Mutating a nanobody against a GIY-YIG domain-containing protein

The target is a GIY-YIG domain-containing protein from the Patescibacteria group: MYFVYFLQSLKNNKVYIGSTEKLPEIRLKEHNEGTNKFTRNNRPLKLVYFEKYFCKQDSTAREKFYKSGFGKMIKKIIIQTINNNAQFQPKADRPMAEVRVLH

The starting binder is this nanobody, numbered sequentially along its chain: QVQLVESGGGSVQAGGSLRLSCAASGVISSIYIMGWFRQAPGKQREFVAAIDVSSGTPYYADSVKGRFTITRDNAKNTMYLQMDSLKPEDTAVYYCNAHLLLRGGPQLTYWGQGTQVTVSS

Predicted starting complex, target first:
Amino acid sequence: MYFVYFLQSLKNNKVYIGSTEKLPEIRLKEHNEGTNKFTRNNRPLKLVYFEKYFCKQDSTAREKFYKSGFGKMIKKIIIQTINNNAQFQPKADRPMAEVRVLH
Amino acid sequence: QVQLVESGGGSVQAGGSLRLSCAASGVISSIYIMGWFRQAPGKQREFVAAIDVSSGTPYYADSVKGRFTITRDNAKNTMYLQMDSLKPEDTAVYYCNAHLLLRGGPQLTYWGQGTQVTVSS
Repeated sequence: MYFVYFLQSLKNNKVYIGSTEKLPEIRLKEHNEGTNKFTRNNRPLKLVYFEKYFCKQDSTAREKFYKSGFGKMIKKIIIQTINNNAQFQPKADRPMAEVRVLH
Repeated sequence: QVQLVESGGGSVQAGGSLRLSCAASGVISSIYIMGWFRQAPGKQREFVAAIDVSSGTPYYADSVKGRFTITRDNAKNTMYLQMDSLKPEDTAVYYCNAHLLLRGGPQLTYWGQGTQVTVSS
């Protein structure tokens, strides 16, 4: 199992994109422990999005896509959609969370 | 399936103190971060403080460091924000939130209804 994931800083809304063979929730915990230099200063982070792939090559290619010029635009749209839904659910029996799992 | 209830807001003079509470109930075992955000009139909601539920590690916005203290009482499932040395700039509606990460499932965010804090000069 291979994942592409987005983490978002609660402090400054900056988004980090990564890929991993671990469950995204395990990887999130590692980032919040301060072990990653790119996210250490943006803690605490939340897991806002992930995609699941059967092979590493597909997840690696998808990570590179989101870091490309067109992919960055798609990433921004995804993040805006997720953030808008979270902001529009101030009280609910079923709060909005924008997590995507393929399969 | 998480309910958050804030309390402790009110009006104080500059330099005063308030303590906000956020009581969590429902299916709370998957909460991994609890936090406080605030929104002043005409402004976007901004981060104030958060606490990692498992480690107890607190995080603060630069604007409140040294003045605000976030804590959590695990037995009561209640988060607190002690606000000292309050300034008029701290005037806002304060919201608590909770972030849940379900195993193999979505990340969920729950918000409280908010509590007003007013700091007069």

Every structure and outcome here is a computed prediction, and no binding has been measured.

Round 1. Could Y32K+A50F+Y59S boost the binder's predicted affinity for the target?

Result: No, predicted binding falls sharply. In the starting binder, Tyr32 in CDR1 rests on target Leu28. In CDR2, Tyr59 lies against target Arg43 and Pro44, and Ala50 grazes that proline. The variant cannot be placed reliably. Losing the aromatic surfaces or crowding the proline could be responsible. The starting design remains the template, the best design so far, on which new mutations are made.

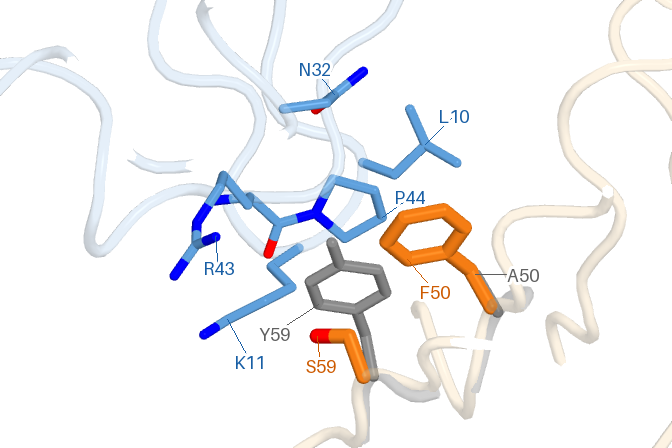
Y59S and A50F are overlaid on the template's pose near target Arg43 and Pro44, with old side chains gray, new ones orange and target residues blue. Dashes in these pictures mark polar contacts in a single prediction; the text goes by what most predictions agree on, which may be fewer bonds.

Round 2. Does Y59L+G105R+T109I push predicted affinity up or down?

Result: Down. Leucine keeps binder position 59 hydrophobic but lacks the flat ring that meets target Arg43 and Pro44. In CDR3, Gly105 only brushes target Phe50 and Thr109 has no lasting contact. With no dependable pose for the variant, loss of the ring is only a plausible cause.

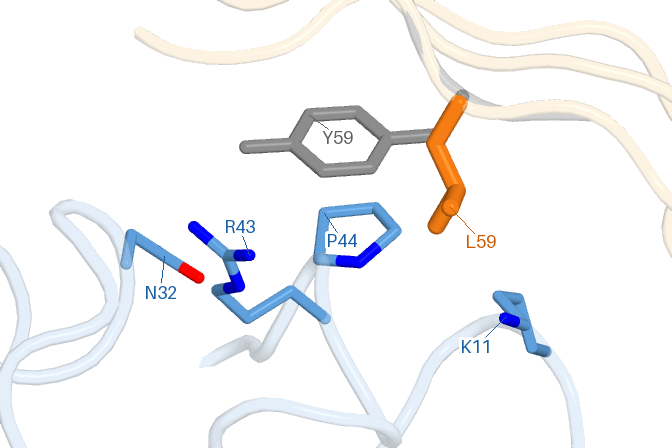
Y59L is overlaid on the template's pose beside target Arg43 and Pro44.

Round 3. If Y59V+P106N+Y110K were the only difference from the template, would predicted binding remain the same?

Result: No, it is predicted to decrease greatly. The template's Pro106 skims target Ala97 and Val99, and its Tyr110 skims target Ala92 and Asp93. The variant's placement is uncertain, but valine may be too short to cover target Arg43 and Pro44 as binder Tyr59 does.

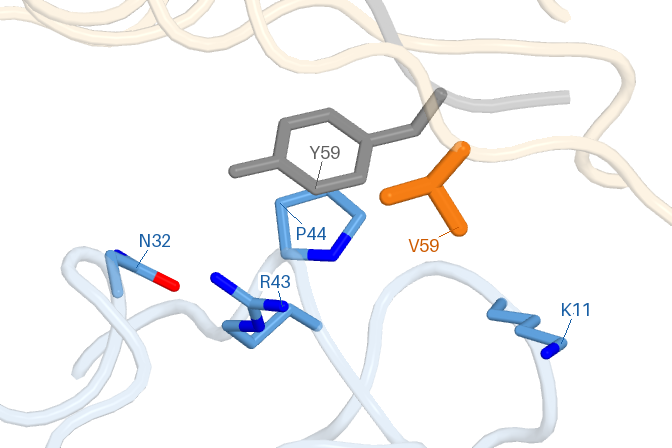
Y59V is shown with target Lys11, Asn32, Arg43 and Pro44.

Round 4. Is complex formation favoured or disfavoured by P106F+L108V?

Result: Neither; predicted binding is about level, and the template stays. Binder position 106 trades faint contact with target Ala97 and Val99 for faint contact with Arg100 and Val101, while position 108 loses its light touch on target Pro95 and Ala97. The pose shifts: binder Tyr59 gains a hydrogen bond to the backbone of target Asn32, perhaps offsetting the one lost between binder Gly104's backbone and target Glu25.

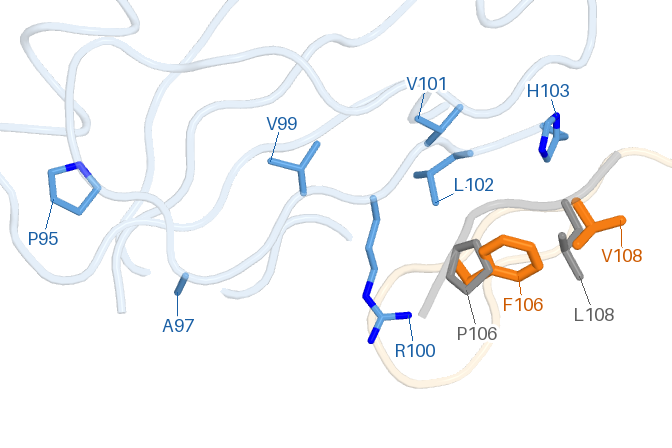
P106F and L108V are shown with target Pro95, Ala97, Val99, Arg100 and Val101.

Round 5. Could Y59I+Q107F+Y110L strengthen predicted binding?

Result: No, binding is predicted to weaken greatly. Along with Tyr59 and the lightly engaged Tyr110, the binder gives up Gln107, which sits against target Leu47. No trustworthy pose emerges. Repeated setbacks on replacing Tyr59 suggest that its ring matters, though other mutations accompany it each time.

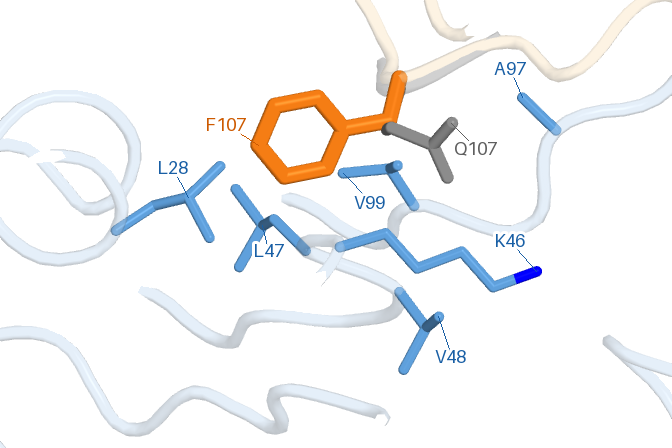
Q107F is overlaid on the template's pose near target Lys46, Leu47 and Val48.

Round 6. Would you expect I33D+L101D to move affinity up or down?

Result: Down, in the prediction. Binder Ile33 leans on target Pro44, and binder Leu101 on target Glu25 and Leu47. The new contacts are unknown because the pose is unreliable. Aspartate is costly to bury against nonpolar groups, and at position 101 it might also repel target Glu25.

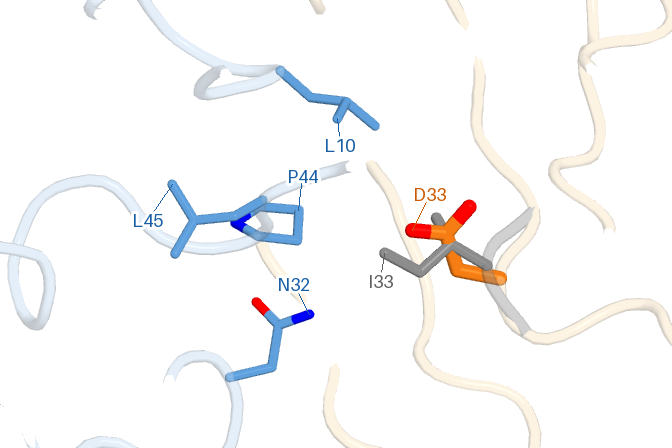
I33D is overlaid on the template's pose near target Leu10, Pro44 and Leu45.

Round 7. With G104F+Y110F as the only change, would predicted binding remain the same?

Result: Yes, roughly, so the template is kept. Binder position 104 loses its backbone hydrogen bond to target Glu25, and the new ring finds no stable partner. Binder Phe110 settles against target Ala92 more closely than tyrosine does, and binder Tyr59 gains a hydrogen bond to the backbone of target Asn32. These changes may cancel.

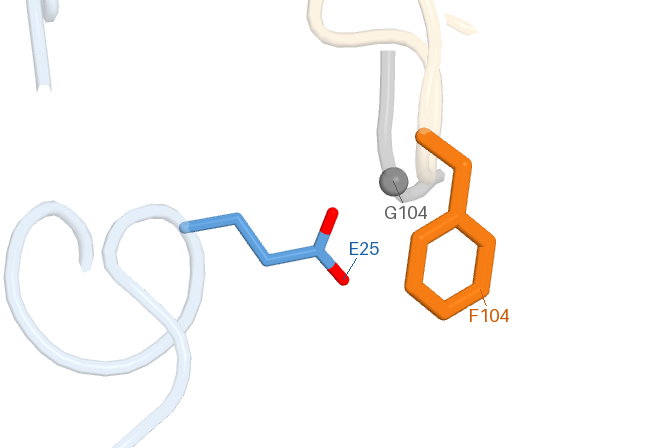
G104F is shown with target Glu25.

Round 8. Does G104L+G105S favour or disfavour complex formation?

Result: It is predicted to favour it strongly, and the variant becomes the template. Binder Leu104 keeps the backbone hydrogen bond to target Glu25 and nestles against target Phe3 and Leu23, a hydrophobic patch suited to its side chain. Binder Ser105 only grazes target Leu47 and Phe50. As the pose shifts, binder Tyr32 and Leu101 reach target Lys29, and Tyr32 hydrogen-bonds to target Asn32. The contacts point to the leucine, but the mutations are not tested separately.

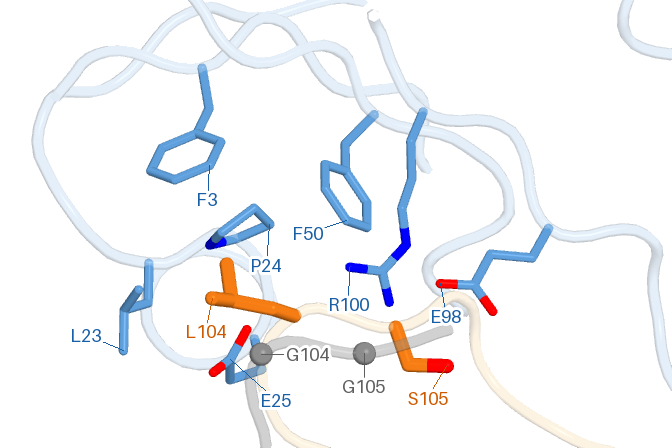
G104L and G105S are shown with target Phe3, Leu23, Glu25 and Phe50.

Round 9. Could I33L+Q107S+L108I raise predicted affinity?

Result: Yes, predicted binding improves, and this becomes the template. Binder Leu33 firms up a contact with target Pro44 that had become marginal, and Ile108 reaches target Pro95 where leucine had no regular partner. Binder Ser107 loses glutamine's packing against target Lys46 and Leu47 but retains the hydrogen bonds to Leu47's backbone.

Elsewhere, binder Phe37 meets target Leu10 and binder Pro106 meets target Phe50. Binder Tyr32 leaves target Lys29 and Asn32 to hydrogen-bond with the backbone of target Leu45, and binder Leu101 leaves target Leu28. Better nonpolar fit overall may explain the gain.

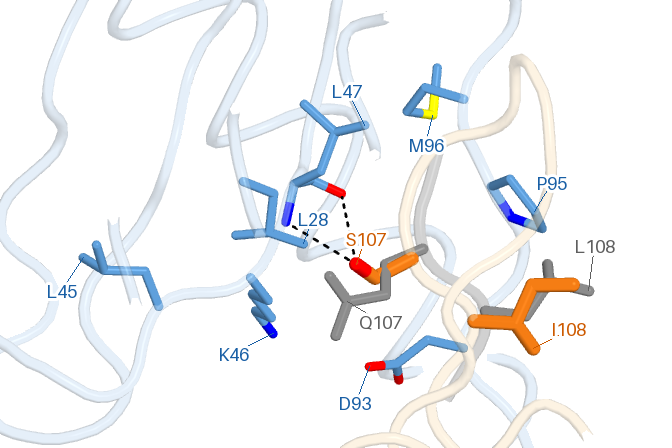
Q107S and L108I are shown with target Lys46, Leu47 and Pro95.

Round 10. Does L33G+S105P+Y110F send predicted affinity up or down?

Result: Far down. In the template, Leu33 contacts target Pro44, Tyr110 contacts target Ala92, and Ser105 brushes target Leu47 and Phe50. The variant has no reliable placement. Glycine removes the side chain at position 33, and proline may distort CDR3 beside binder Leu104.

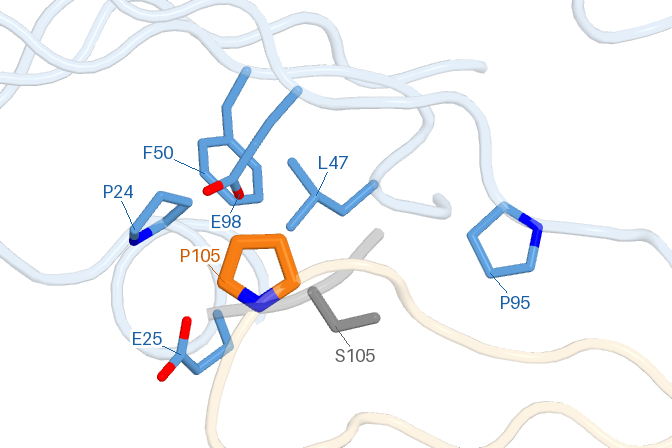
S105P is overlaid on the template's pose near target Glu25, Leu47 and Phe50.

Round 11. If only L33I+H99Q+L104G were changed, would predicted binding stay the same?

Result: Yes, about the same, and the template stands. Binder Gly104 loses leucine's hold on target Phe3 and Leu23 and the hydrogen bond to Glu25, while binder Tyr32 loses its bond to target Leu45. In the shifted pose, however, binder Ile33 touches target Leu10 as well as Pro44, and binder Leu101 regains target Leu28, which may compensate. Binder Gln99 meets target Leu10 just as histidine does.

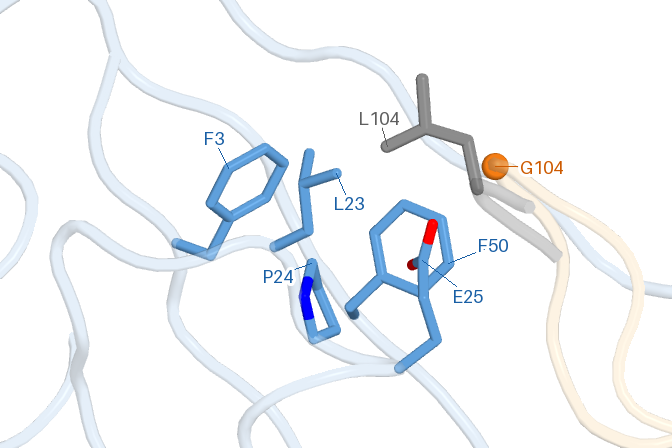
L104G is shown with target Phe3, Leu23 and Glu25.

Round 12. Is the complex favoured or disfavoured by D52N+S105R+I108T?

Result: Disfavoured, according to the prediction. Binder position 52 has no persistent contact before or after, and position 105 still only skims target Leu47 and Phe50. The smaller, more polar Thr108 largely loses contact with target Pro95, though binder Leu101 gains target Leu28. That weaker packing or the more positive charge could be the cost.

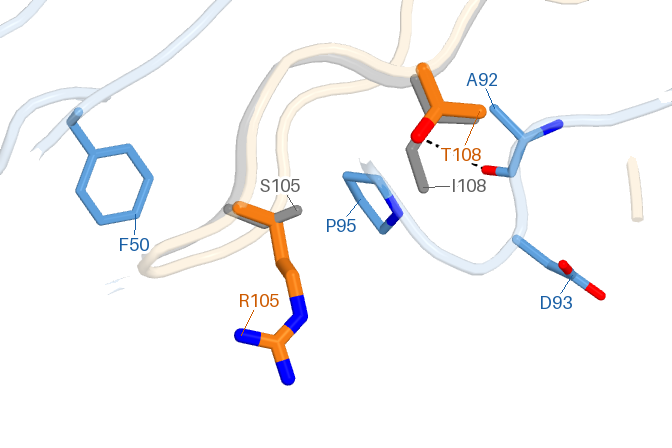
S105R and I108T are shown with target Phe50 and Pro95.

Round 13. Could A50N+L104R+Y110F boost predicted binding?

Result: No, predicted binding drops steeply. Binder Arg104 keeps target Leu23 and the backbone bond to Glu25, but exchanges target Phe3 for Met1. Binder Asn50 sits closer to target Pro44 than alanine does, and Phe110 stays on target Ala92. Binder Leu101 gains target Leu28, while Tyr32 loses its bond to target Leu45. These modest changes do not explain so large a drop, although polar groups may be poorly accommodated on these nonpolar surfaces.

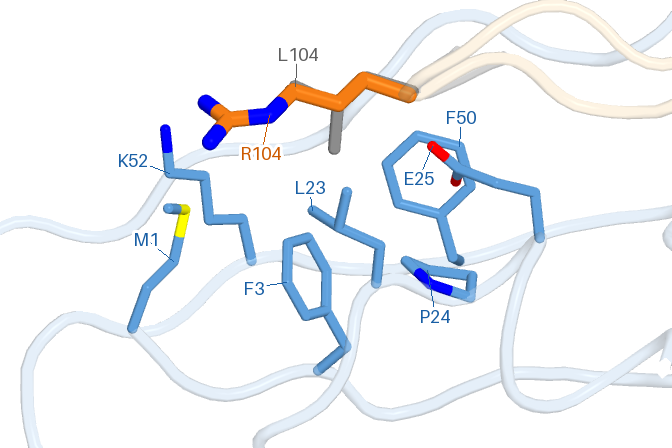
L104R is shown with target Met1, Phe3, Leu23 and Glu25.

Round 14. Which way does Y32D+L101M+S107T push predicted affinity?

Result: Up, and the variant becomes the template. Binder Asp32 gives up tyrosine's contacts with target Leu28 and Leu45 for a salt bridge to target Lys29. The pose shifts, and that lysine also forms a salt bridge with binder Asp52 and a hydrogen bond with binder Ser54. Binder Met101 lies against target Glu25 as leucine did. Binder Thr107, a methyl group larger than serine, keeps the bonds to target Leu47's backbone and adds contact with Lys46. Both charge pairing and packing may contribute.

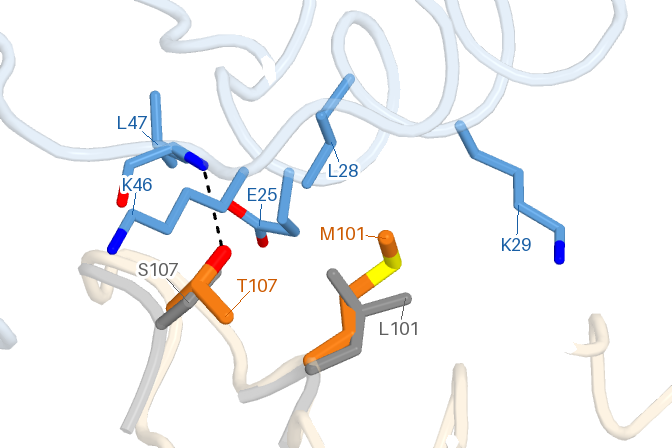
S107T and L101M are shown with target Glu25, Lys29, Lys46 and Leu47.

Round 15. If H99Q+L104G were the only difference from the template, would predicted binding hold steady?

Result: No, it is predicted to decrease. Binder position 99 still touches target Leu10, and Gly104 retains the backbone bond to target Glu25, but the pose shifts and contact with target Phe3 and Leu23 disappears. This suggests that the leucine side chain is useful. The same mutations are tolerated in round 11, perhaps because of the accompanying L33I or the different template.

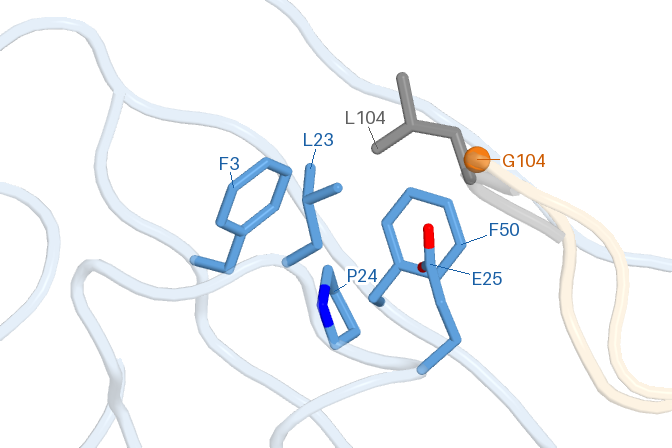
L104G is shown beside target Phe3, Leu23, Glu25 and Phe50.

Round 16. Is complex formation favoured or disfavoured by S105V+Y110G?

Result: It is predicted to be disfavoured. Binder Val105, like serine, hardly engages target Leu47 and Phe50, and position 110 swaps a glancing contact with target Asp93 for one with Met96. The pose shifts, bringing binder His99 against target Lys46 and binder Arg103 against target Leu23. The contacts leave the decline unexplained.

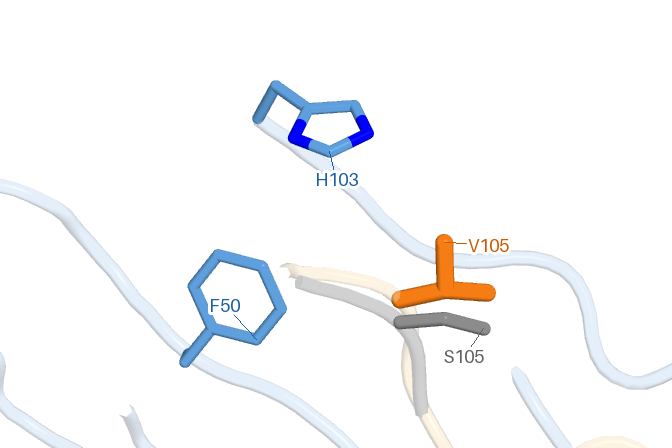
S105V is shown with target Phe50 and His103.

Round 17. Could L33V+Y59L+L104F increase predicted affinity?

Result: No, predicted binding is far weaker. The template's Leu33 rests on target Pro44, its Tyr59 covers target Arg43 and Pro44 and hydrogen-bonds to Asn32's backbone, and its Leu104 engages target Phe3, Leu23 and Glu25. The variant cannot be positioned with confidence. All the replacements are hydrophobic, so shape and the tyrosine hydroxyl may matter too.

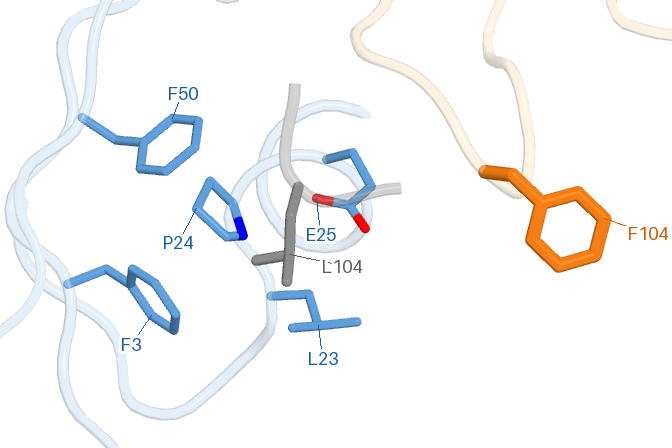
L104F is overlaid on the template's pose near target Phe3, Leu23 and Glu25.

The best design overall comes from round 14 and carries Y32D+I33L+L101M+G104L+G105S+Q107T+L108I. Its interface is modelled with confidence, and it is predicted to bind far better than the starting nanobody.

Its sequence is: QVQLVESGGGSVQAGGSLRLSCAASGVISSIDLMGWFRQAPGKQREFVAAIDVSSGTPYYADSVKGRFTITRDNAKNTMYLQMDSLKPEDTAVYYCNAHLMLRLSPTITYWGQGTQVTVSS

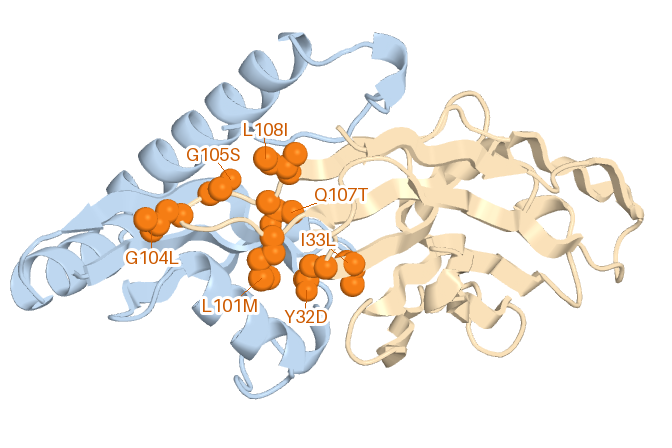
The final complex shows the target in pale blue and the binder in pale orange, with side chains that differ from the start as orange spheres.

Against this target, the predictions favour well-fitted nonpolar contacts supported by specific polar ones. Target Leu10, Lys11, Arg43 and Pro44 form a surface covered by binder Leu33, Phe37, Phe47, Tyr59 and His99. Tyrosine looks worth keeping at position 59, and leucine or isoleucine at 33. In CDR3, Leu104 suits target Phe3 and Leu23 while its backbone bonds to Glu25. Binder Met101 lies along that glutamate, and Pro106 meets target Val48 and Phe50. A small hydroxyl-bearing residue at binder position 107 suits the backbone of target Leu47, and aspartates at binder positions 32 and 52, with Ser54, complement target Lys29.

The predictions disfavour variants that replace binder Tyr59 with serine or an aliphatic residue, or that carry aspartate or glycine at 33, aspartate at 101, arginine at 104, or proline, arginine or valine at 105. Because every mutation is tried alongside others, these preferences are inferences from combinations.